The target is an HMA domain-containing protein from a Deltaproteobacteria bacterium, and the sequence shown may be one domain of it. HMA domains are small folds best known for handling metal ions. The binder is an antibody Fv, a heavy chain (prefix H:) paired with a light chain (prefix L:). All structures here are computed, and every verdict on binding reflects predicted interface quality, with no experiment behind it.

Target sequence: MPRYLHGSRRNMRPIAIVPRPGHDIGIELHDAATCLRNAGIDAHNAASGRAFALIWVDDENVLNAVETLRIAGFQATALTETDVPH

Starting binder, both chains: VH: QVQLVQSGAEVRKPGASVTVSCKTSGYTFTSGGIVWVRQAPGQGLEWMGVILPKYGRTYFAQKFKGRVTLTRDTSTSTVFMELSSLRSDDTAIYYCARLTLGKLGKILGFSLDFWGQGTLVTVSS VL: DIVMTQSPLSLPVTPGEAASISCRSSQSLLVFNVDIGPDWYLQKPGQSPQLLIYLNSTRFTGVPHRFSGSGSGTEFTLKISRVEAEDVGVYYCMQTFSSITFGQGTKVEIK

Predicted structure:
Amino acid sequence: MPRYLHGSRRNMRPIAIVPRPGHDIGIELHDAATCLRNAGIDAHNAASGRAFALIWVDDENVLNAVETLRIAGFQATALTETDVPH
Amino acid sequence: QVQLVQSGAEVRKPGASVTVSCKTSGYTFTSGGIVWVRQAPGQGLEWMGVILPKYGRTYFAQKFKGRVTLTRDTSTSTVFMELSSLRSDDTAIYYCARLTLGKLGKILGFSLDFWGQGTLVTVSS
Amino acid sequence: DIVMTQSPLSLPVTPGEAASISCRSSQSLLVFNVDIGPDWYLQKPGQSPQLLIYLNSTRFTGVPHRFSGSGSGTEFTLKISRVEAEDVGVYYCMQTFSSITFGQGTKVEIK
């Protein structure tokens, strides 16, 4: 989560997706977002870099989102606002 | 206090189906998933699938996709595992286990903290 | 899938002796300098598995302090500082970072 978290997105947290070996990070992000959408979990924003992608979800859905993604086979973890790299 | 109580042993012929139930108590049924794991005689533990009981969402190990159905009844806090098209190598003890949140600081993990007693399913001619 | 590989698969021990069980993951479990698992489970003879250690090193409630987990990345170890008769059984490592997979199991028995 970038530096705007308290003013504009207080109730959201980023979930990091580490791409599985041999998988394209953009496809992993798309498929992870689709997985959340199919589970009824709103994804509000997304970004990708070389090593991982980020999906922001409502704070109340963080545990359900991480559980859902991991069980579906994605390498996912929740971050706090201070853990998001630039 | 948390308990998972499974239905009794079953014997089936090849090609049939079997259903094993897992009744939960001592916690809020919708607060965690129920994982199914089997163990063939003399073998290790093998994950089959999971049901997230709040909305009934299911996910399966690839090996079992298409043969396993997981359902739940929230009114009785019970999960059901049905395995179809049985073969002799499906003979195993089938366990349900509660998938629960573990934390170490801000890091999240999911663990199998309570297990049912196991249900022997025997598939023979 | 993340493959979990245990060694040894059989571990005879003398009571009071230390025991060490290795678990190797096919992919790193280290994410942002913290390991996401593994868990360790003990299945005593004739019983269901029971959780011992979660998130690599955290003992589950009621687990004796003689059990400890350590390691990082792809290499993890369960140690039993002084094996007691009640510790016999099969030990499994498990990960839930991506799907659910178990190691093959390590049978600990008194020799």

Residues are counted sequentially along each chain as shown, not by an antibody numbering scheme. Unprefixed residues belong to the target. The site combines a helix, running from Leu63 to Ala72, with neighboring strands and loops around Ala16, Val18 and Gly73 to Leu79. In the starting model the heavy chain mostly covers the helix: H:Val50, H:Tyr59 and H:Leu99 meet Ile71, H:Leu101 and H:Leu108 meet Leu63, and H:Phe110 spans Val66, Glu67 and Arg70. The light chain covers the strands and loops, chiefly through L:Phe32 and L:Phe97. Each step modifies the best design so far, and its replacements are kept only if the whole set is predicted to bind better.

Step 1 makes these replacements: H:leucine 99 to asparagine, H:leucine 101 to methionine, L:glutamine 27 to phenylalanine and L:phenylalanine 97 to methionine. In the CDR-H3 loop, H:Leu99 touches Glu67 and Ile71, and H:Leu101 touches Leu63. L:Gln27, in CDR-L1, rests on Pro21; L:Phe97, in CDR-L3, covers Val18, Gln75 and Ala76. Does this set improve complementarity at the interface with the target?

Prediction: No, modelled binding worsens greatly, and the starting design stays in place. The new complex is too uncertain for its contacts to be read. One possible reason is that polar H:Asn99 suits greasy Ile71 poorly, but the replacements are not separated.

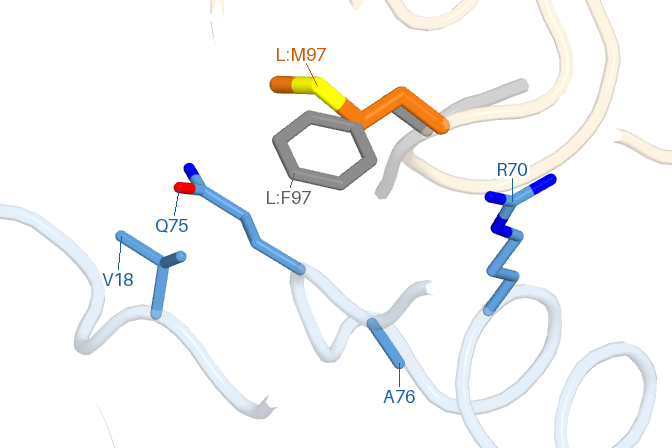
L:phenylalanine 97 to methionine beside the target's Val18, Arg70, Gln75 and Ala76, with the old side chain gray, the new one orange and the target's residues blue. Each close-up shows one of several predicted models, with close polar atoms joined by dashes; the text counts only contacts that most of the models share.

Step 2 turns to the light chain: L:phenylalanine 32 to leucine, L:asparagine 33 to glycine, L:phenylalanine 97 to leucine and L:serine 99 to glycine. L:Phe32 reaches Ala16, Phe52, Thr77, Leu79 and Pro85, while L:Asn33 has no lasting contact. L:Phe97 covers Val18, Gln75 and Ala76, and L:Ser99 pairs backbone to backbone with Arg70. Up, down, or flat: binding after these replacements?

Prediction: Down, by a large computed margin, so none is kept. No dependable set of new contacts emerges. Leucine is smaller than phenylalanine and not aromatic, so poorer filling around L:Phe32 may contribute, though the shared outcome cannot prove it.

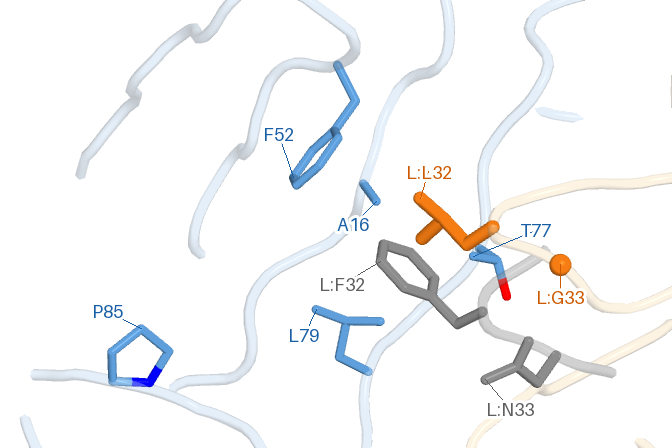
L:phenylalanine 32 to leucine and L:asparagine 33 to glycine, with the target's Ala16, Phe52, Thr77, Leu79 and Pro85.

Step 3 combines H:leucine 52 to phenylalanine, H:lysine 106 to aspartate and L:valine 34 to isoleucine. H:Leu52, in CDR-H2, lies against Glu67. H:Lys106, in CDR-H3, touches Thr80 and Asp83 and forms a salt bridge with Asp83. L:Val34, in CDR-L1, has no lasting contact. Is this variant worse at binding the target than the best design so far?

Prediction: No, it is expected to be better, and all its replacements carry forward. H:Phe52 still meets Glu67, and H:Asp106 keeps only Thr80, giving up the salt bridge. Elsewhere H:Leu108 gains Val66 while H:Val50 loses its firm hold on Ile71. These contacts don't explain the gain, and no single replacement can claim it.

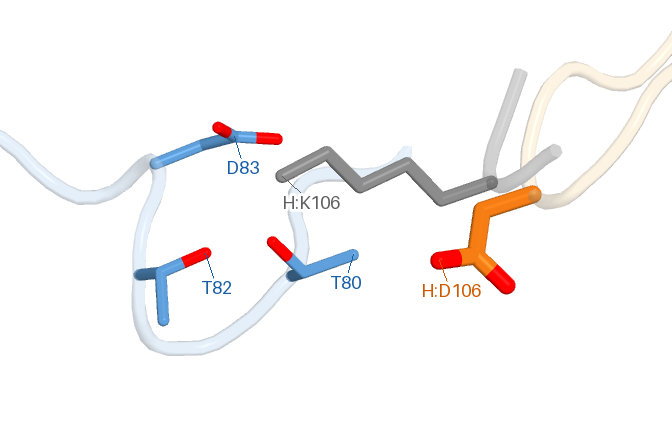
H:lysine 106 to aspartate, near the target's Thr80, Thr82 and Asp83.

Step 4 tries H:valine 50 to leucine, H:tyrosine 59 to phenylalanine and L:serine 98 to arginine. H:Val50 now only grazes Ile71, and H:Tyr59, also in CDR-H2, rests on the same residue. The L:Ser98 side chain, in CDR-L3, hydrogen-bonds to the backbone of Gly73. Would this be a step backward for this binder?

Prediction: Yes, binding is modelled as far worse, and the set is dropped. The new contacts cannot be trusted. Arginine is much larger than serine and charged, so it may not fit where L:Ser98 sits, but the other replacements could share the blame.

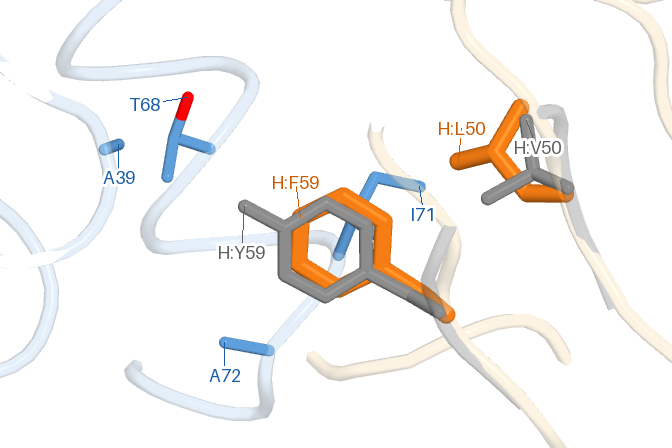
H:tyrosine 59 to phenylalanine and H:valine 50 to leucine, with the variant laid onto the earlier design's pose, beside the target's Ala39, Thr68, Ile71 and Ala72.

Step 5 replaces H:isoleucine 107 with glutamine and L:serine 99 with glycine. H:Ile107, in CDR-H3, has no lasting contact with the target. L:Ser99 holds Arg70 through a backbone-to-backbone hydrogen bond. Does the pair improve complementarity at the interface with the target?

Prediction: Yes, computed binding improves, and both replacements carry forward. L:Gly99 keeps the bond to Arg70, which fits its being made by backbone, not side chain. H:Gln107 still has no lasting contact. H:Phe52 gains Ile71, while L:Phe32 loses Thr77. Which replacement helps is not shown.

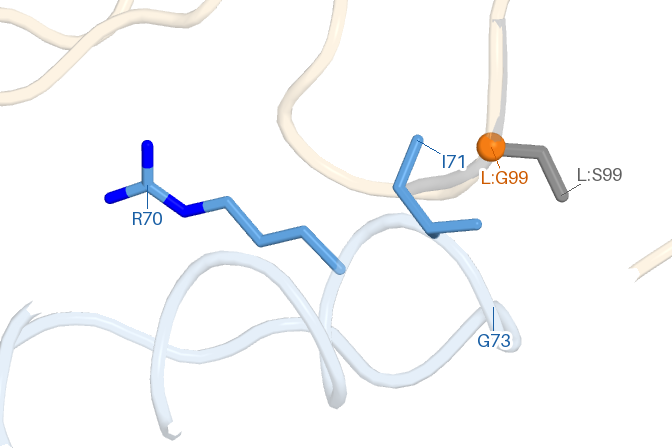
L:serine 99 to glycine, with the target's Arg70, Ile71 and Gly73.

Step 6 has L:isoleucine 34 to tyrosine and L:phenylalanine 97 to glutamate. L:Ile34 lightly brushes Thr77, Ala78 and Leu79. L:Phe97 now lies across Arg70, Gln75 and Ala76. Up, down, or flat: binding after these replacements?

Prediction: Down, with a large predicted loss, so the best design so far stands. The model is too unsure to show what replaces the old contacts. Glutamate could attract Arg70, but it lacks the broad nonpolar surface of phenylalanine, which may cost more than the charge returns.

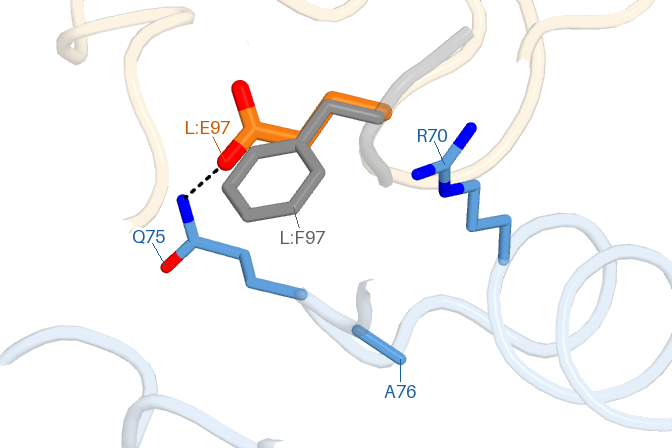
L:phenylalanine 97 to glutamate, with the target's Arg70, Gln75 and Ala76.

Step 7 pairs H:tyrosine 59 to phenylalanine with L:glycine 99 to glutamine. H:Tyr59 touches Ile71 and Ala72, and L:Gly99 keeps its backbone pairing with Arg70. Is this variant worse at binding the target than the best design so far?

Prediction: Yes, it is expected to be much worse, and neither replacement is kept. Yet L:Gln99 retains the pairing, adds a side-chain hydrogen bond to the backbone of Ile71 and touches Ala72 and Gly73. H:Phe59 keeps Ile71 but loses Ala72, L:Ile100 loses Ile71, and L:Phe32 gains Pro85. The added contacts don't account for so large a drop; perhaps the bulkier glutamine crowds its neighbors.

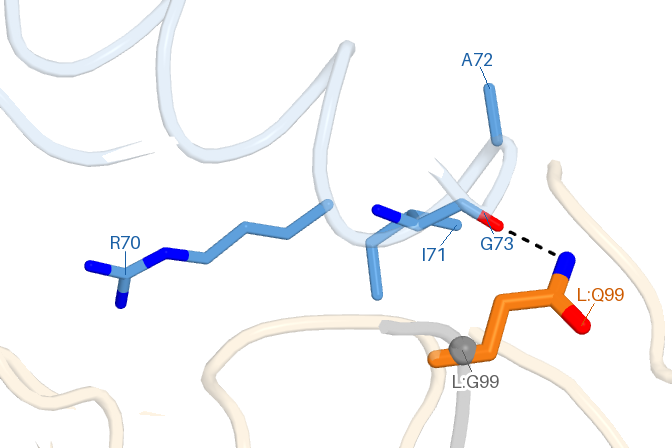
L:glycine 99 to glutamine, with the target's Arg70, Ile71, Ala72 and Gly73.

Step 8 joins H:arginine 57 to asparagine, H:leucine 108 to isoleucine and L:phenylalanine 32 to leucine. H:Arg57, in CDR-H2, touches Ala39 and hydrogen-bonds through its side chain to the backbone of Asn38. H:Leu108 covers Leu63 and Val66, and its backbone bonds to Arg70. L:Phe32 meets Ala16, Phe52 and Leu79. Would this be a step backward?

Prediction: Yes, modelled binding falls far, and the set is discarded. H:Ile108 keeps every contact of the leucine. H:Asn57 loses the hydrogen bond and only skims Ala39, and L:Leu32 loses Ala16. Elsewhere H:Leu101 gains Glu67 and L:Gln27 loses Pro21. The shorter side chains at H:57 and L:32 are the likelier weak points.

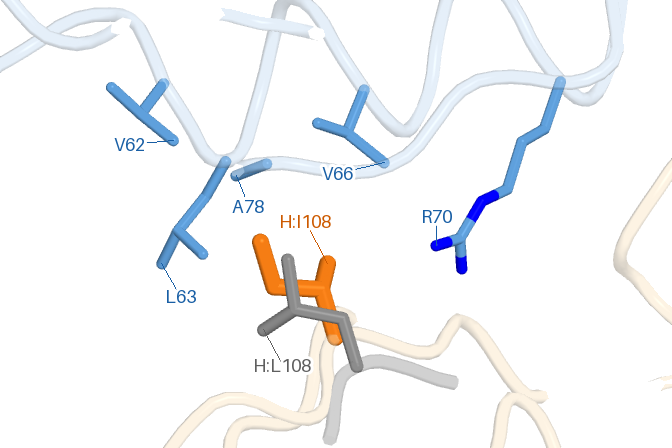
H:leucine 108 to isoleucine, with the target's Val62, Leu63, Val66, Arg70 and Ala78.

Step 9 brings H:leucine 101 to phenylalanine, L:phenylalanine 97 to serine and L:isoleucine 100 to valine. H:Leu101 sits on Leu63, L:Phe97 on Arg70, Gln75 and Ala76, and L:Ile100, in CDR-L3, on Ile71. Does the set improve complementarity at the interface with the target?

Prediction: No, binding is predicted to worsen greatly, and nothing carries forward. H:Phe101 actually spreads over Leu63, Val66 and Glu67. L:Ser97, however, keeps only a hydrogen bond to Gln75, and L:Val100 has a faint touch on Ile71. L:Val31 gains Thr77 and L:Phe32 gains Pro85, while L:Gln27 loses a hydrogen bond to Gln75. Lost nonpolar cover from the light chain probably matters.

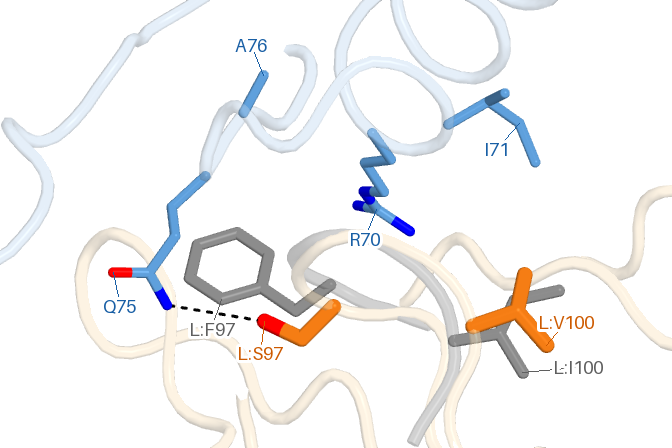
L:phenylalanine 97 to serine and L:isoleucine 100 to valine, with the target's Arg70, Ile71, Gln75 and Ala76.

Step 10 makes H:phenylalanine 52 to tyrosine, H:arginine 57 to phenylalanine, H:tyrosine 59 to glutamate and L:glycine 99 to tyrosine. H:Phe52 lies on Glu67 and Ile71; H:Arg57 holds Asn38 and Ala39; H:Tyr59 covers Ile71 and Ala72; L:Gly99 pairs with Arg70 through backbone. Up, down, or flat?

Prediction: Down, by a wide computed margin, and the set is abandoned. Its contacts cannot be read with confidence. A charged glutamate is a poor match for Ile71 and Ala72, and tyrosine is far bulkier than glycine; either may contribute.

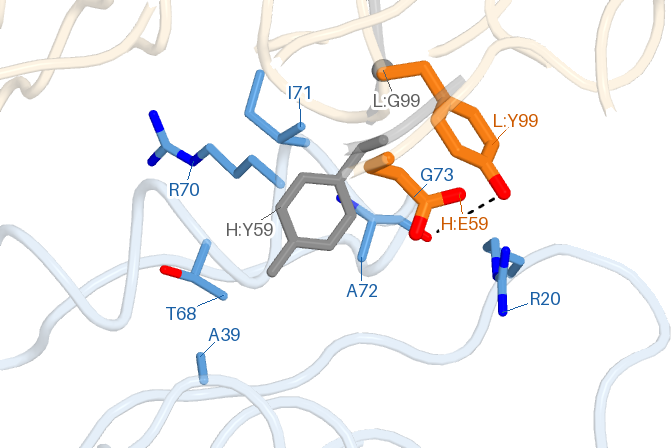
L:glycine 99 to tyrosine and H:tyrosine 59 to glutamate, with the target's Arg20, Ala39, Thr68, Arg70, Ile71, Ala72 and Gly73.

Step 11 is H:tyrosine 59 to phenylalanine with L:serine 98 to threonine. H:Tyr59 rests on Ile71 and Ala72, and the L:Ser98 side chain bonds to the backbone of Gly73. Is this variant worse at binding the target than the best design so far?

Prediction: Yes, it is modelled as much worse, and both old residues remain. No reliable contacts can be described. Both replacements are small: one removes a hydroxyl, the other adds a methyl group. Either might disturb a tight fit, and the result doesn't say which.

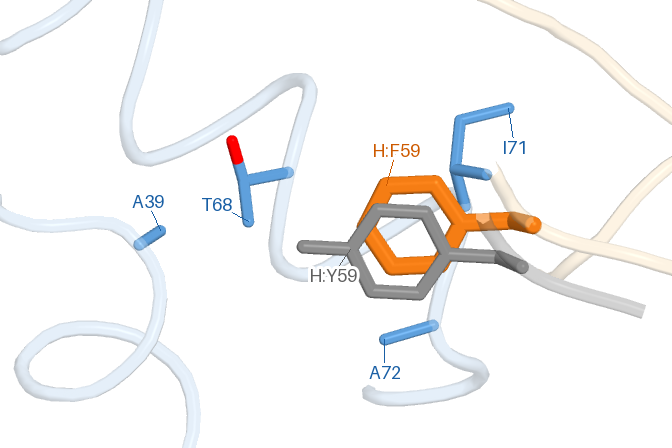
H:tyrosine 59 to phenylalanine, with the target's Ala39, Thr68, Ile71 and Ala72.

Step 12 places H:leucine 99 to proline beside L:serine 98 to aspartate. H:Leu99 presses on Ile71, and L:Ser98 still bonds to the backbone of Gly73. Would this be a step backward?

Prediction: Yes, computed binding worsens severely, so the pair is rejected. The interface is left poorly defined. Proline restricts the backbone and may reshape CDR-H3, while aspartate brings a charge where serine has none; the causes stay entangled.

Step 13 changes L:valine 31 to proline, L:asparagine 33 to glycine and L:phenylalanine 97 to leucine. L:Val31, in CDR-L1, grazes Val18 and Thr77; L:Asn33 has no lasting contact; L:Phe97 covers Arg70, Gln75 and Ala76. Does the set improve complementarity at the interface with the target?

Prediction: No, expected binding is about unchanged, and the best design so far is retained. L:Leu97 holds only Gln75, and L:Pro31 just grazes Thr77. L:Phe32 regains Thr77, and H:Asp106 no longer sits near the like-charged Asp83. These shifts may offset the smaller side chain at L:97.

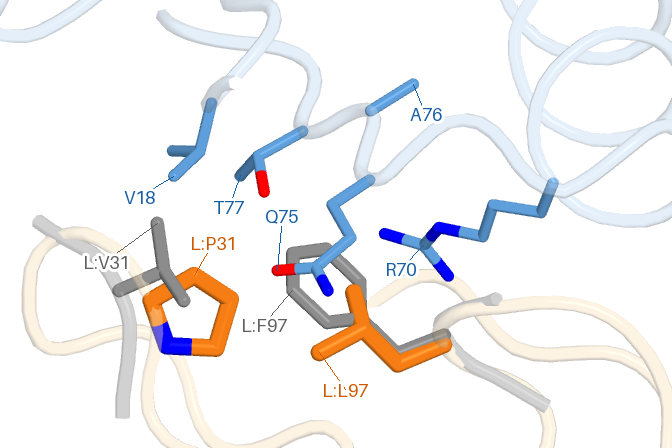
L:phenylalanine 97 to leucine and L:valine 31 to proline, with the target's Val18, Arg70, Gln75, Ala76 and Thr77.

Step 14 introduces tryptophan twice: H:phenylalanine 110 to tryptophan and L:serine 98 to tryptophan. H:Phe110, in CDR-H3, spans Val66, Glu67 and Arg70; L:Ser98 bonds to the backbone of Gly73. Up, down, or flat?

Prediction: Down, with a large modelled loss, and neither tryptophan is kept. The new arrangement is unclear. Tryptophan is far larger than serine and cannot be assumed to fit there, though H:Trp110 may also be at fault.

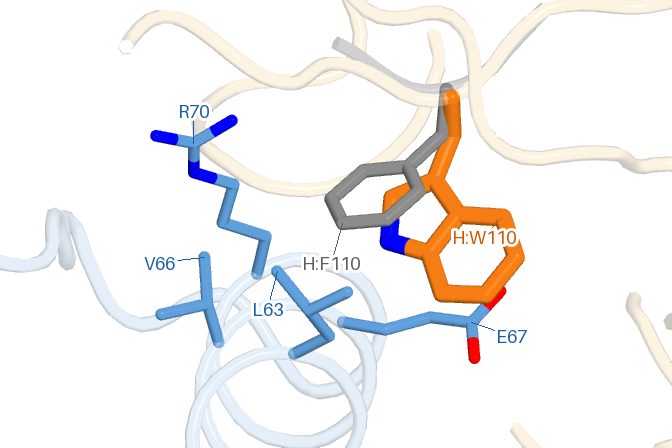
H:phenylalanine 110 to tryptophan, with the variant laid onto the earlier design's pose, beside the target's Leu63, Val66, Glu67 and Arg70.

Step 15 uses H:tyrosine 59 to arginine, L:glutamine 27 to asparagine, L:phenylalanine 32 to tyrosine and L:phenylalanine 97 to asparagine. H:Tyr59 covers Ile71 and Ala72. L:Gln27 touches Pro21 and hydrogen-bonds to Gln75. L:Phe32 meets Ala16, Phe52 and Leu79, and L:Phe97 meets Arg70, Gln75 and Ala76. Is this variant worse than the best design so far?

Prediction: Yes, it is predicted to be far worse, and the previous design stands. What the new residues touch is uncertain. Together they put more polar groups against a partly greasy surface, a plausible but unseparated cause.

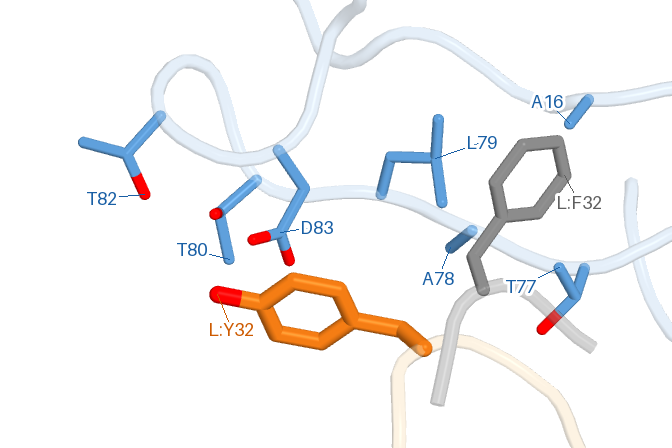
L:phenylalanine 32 to tyrosine, with the variant laid onto the earlier design's pose, beside the target's Ala16, Thr77, Ala78, Leu79, Thr80, Thr82 and Asp83.

Step 16 combines H:phenylalanine 52 to tyrosine, H:arginine 57 to leucine and H:phenylalanine 110 to tyrosine. H:Phe52 rests on Glu67 and Ile71, H:Arg57 holds Asn38 and Ala39, and H:Phe110 spans Val66, Glu67 and Arg70. Would this be a step backward?

Prediction: No, more like standing still: computed binding is about equal, so the set isn't adopted. H:Tyr52 adds a hydrogen bond to Glu67. H:Leu57 touches Asn38 and Ala39 without the old bond, and H:Tyr110 trades Val66 for Ile71. H:Lys103 gains Leu63, L:Gln27 loses Pro21, and H:Asp106 moves away from Asp83. Gains and losses may roughly cancel.

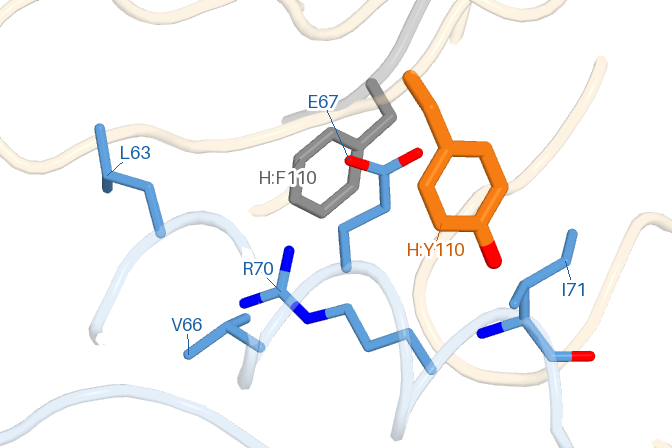
H:phenylalanine 110 to tyrosine, with the target's Leu63, Val66, Glu67, Arg70 and Ile71.

Step 17 sets L:glutamine 27 to serine, L:valine 31 to isoleucine and L:serine 98 to glutamine. L:Gln27 touches Pro21 and bonds to Gln75, L:Val31 skims Val18 and Thr77, and L:Ser98 bonds to the backbone of Gly73. Does the set improve complementarity at the interface with the target?

Prediction: No, modelled binding worsens greatly, and all the old residues stay. No trustworthy contacts replace theirs. Serine is shorter than glutamine and may not reach Gln75, while glutamine may be too long at L:98.

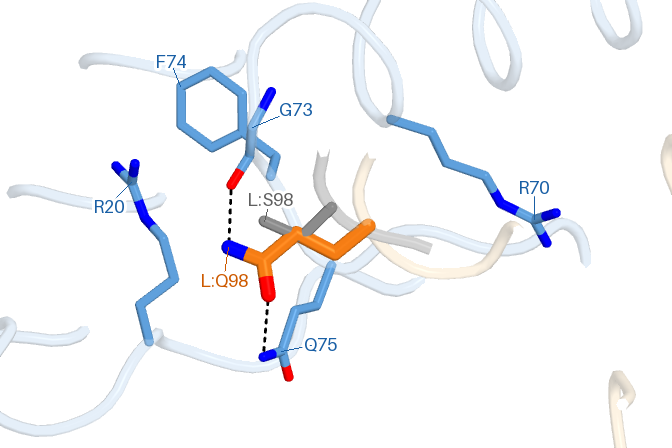
L:serine 98 to glutamine, with the target's Arg20, Arg70, Gly73, Phe74 and Gln75.

Step 18 brings H:tyrosine 55 to arginine, H:leucine 108 to glutamine, L:isoleucine 36 to aspartate and L:phenylalanine 97 to tryptophan. H:Tyr55, in CDR-H2, has no lasting contact. H:Leu108 covers Leu63 and Val66 and bonds to Arg70 through its backbone. L:Ile36, in CDR-L1, faintly touches Arg70 and Thr77, and L:Phe97 covers Arg70, Gln75 and Ala76. Up, down, or flat?

Prediction: Up; binding is expected to improve, and the whole set carries forward. L:Asp36 forms a salt bridge with Arg70, a natural match of charges. H:Gln108 hydrogen-bonds to Thr77 and the backbone of Ala78 and touches Val66, Arg70 and Thr77. L:Trp97 keeps the old contacts and adds Thr77, and H:Arg55 reaches Ala39. Elsewhere H:Tyr59 gains Cys35, H:Leu101 gains Asn64 and L:Phe32 gains Thr77, while H:Phe110 loses Arg70. The new polar pairings likely help, but no replacement is isolated.

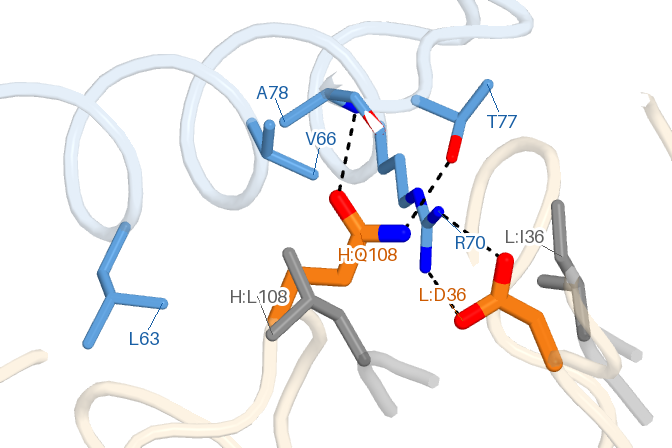
H:leucine 108 to glutamine and L:isoleucine 36 to aspartate, with the target's Leu63, Val66, Arg70, Thr77 and Ala78.

The design from step 18 is the overall best, and it is predicted to bind far better than the starting one.

Final binder, both chains: VH: QVQLVQSGAEVRKPGASVTVSCKTSGYTFTSGGIVWVRQAPGQGLEWMGVIFPKRGRTYFAQKFKGRVTLTRDTSTSTVFMELSSLRSDDTAIYYCARLTLGKLGDQQGFSLDFWGQGTLVTVSS VL: DIVMTQSPLSLPVTPGEAASISCRSSQSLLVFNIDDGPDWYLQKPGQSPQLLIYLNSTRFTGVPHRFSGSGSGTEFTLKISRVEAEDVGVYYCMQTWSGITFGQGTKVEIK

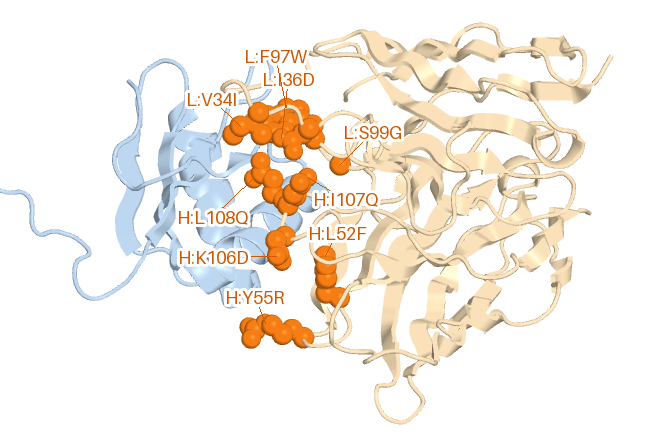
The whole final complex, with the target pale blue, the binder pale orange and the side chains that differ from the start shown as orange spheres.

What does this target want from a binder? The predictions favor nonpolar and aromatic side chains over the helix, with H:Phe52, H:Tyr59, H:Leu99 and H:Phe110 around Ile71 and H:Leu101 on Leu63. Tyrosine appears tolerable at H:52 and H:110. Every set that alters H:Tyr59 fares far worse, even with phenylalanine, but always alongside other replacements.

On the light chain, L:97 favors a broad nonpolar side chain: tryptophan is in the best design and leucine holds level once, whereas the sets with glutamate, serine or asparagine fall far. L:Phe32 is best left alone, since sets with leucine or tyrosine there do badly. Small residues suit L:98 and L:99: serine at 98 bonds to the backbone of Gly73, and glycine at 99 keeps the backbone pairing with Arg70. Larger replacements at either position always accompany large losses, though never in isolation.

Polar groups seem to pay where they meet a partner, as L:Asp36 does with Arg70 and H:Gln108 with Thr77 and Ala78. H:Arg57 bonds to the backbone of Asn38, yet leucine there can hold level, so that bond may not be essential. The advice, then, is to keep the greasy cover over Ile71, match the charge of Arg70, and avoid bulk at L:98 and L:99 and unpaired polarity at L:97.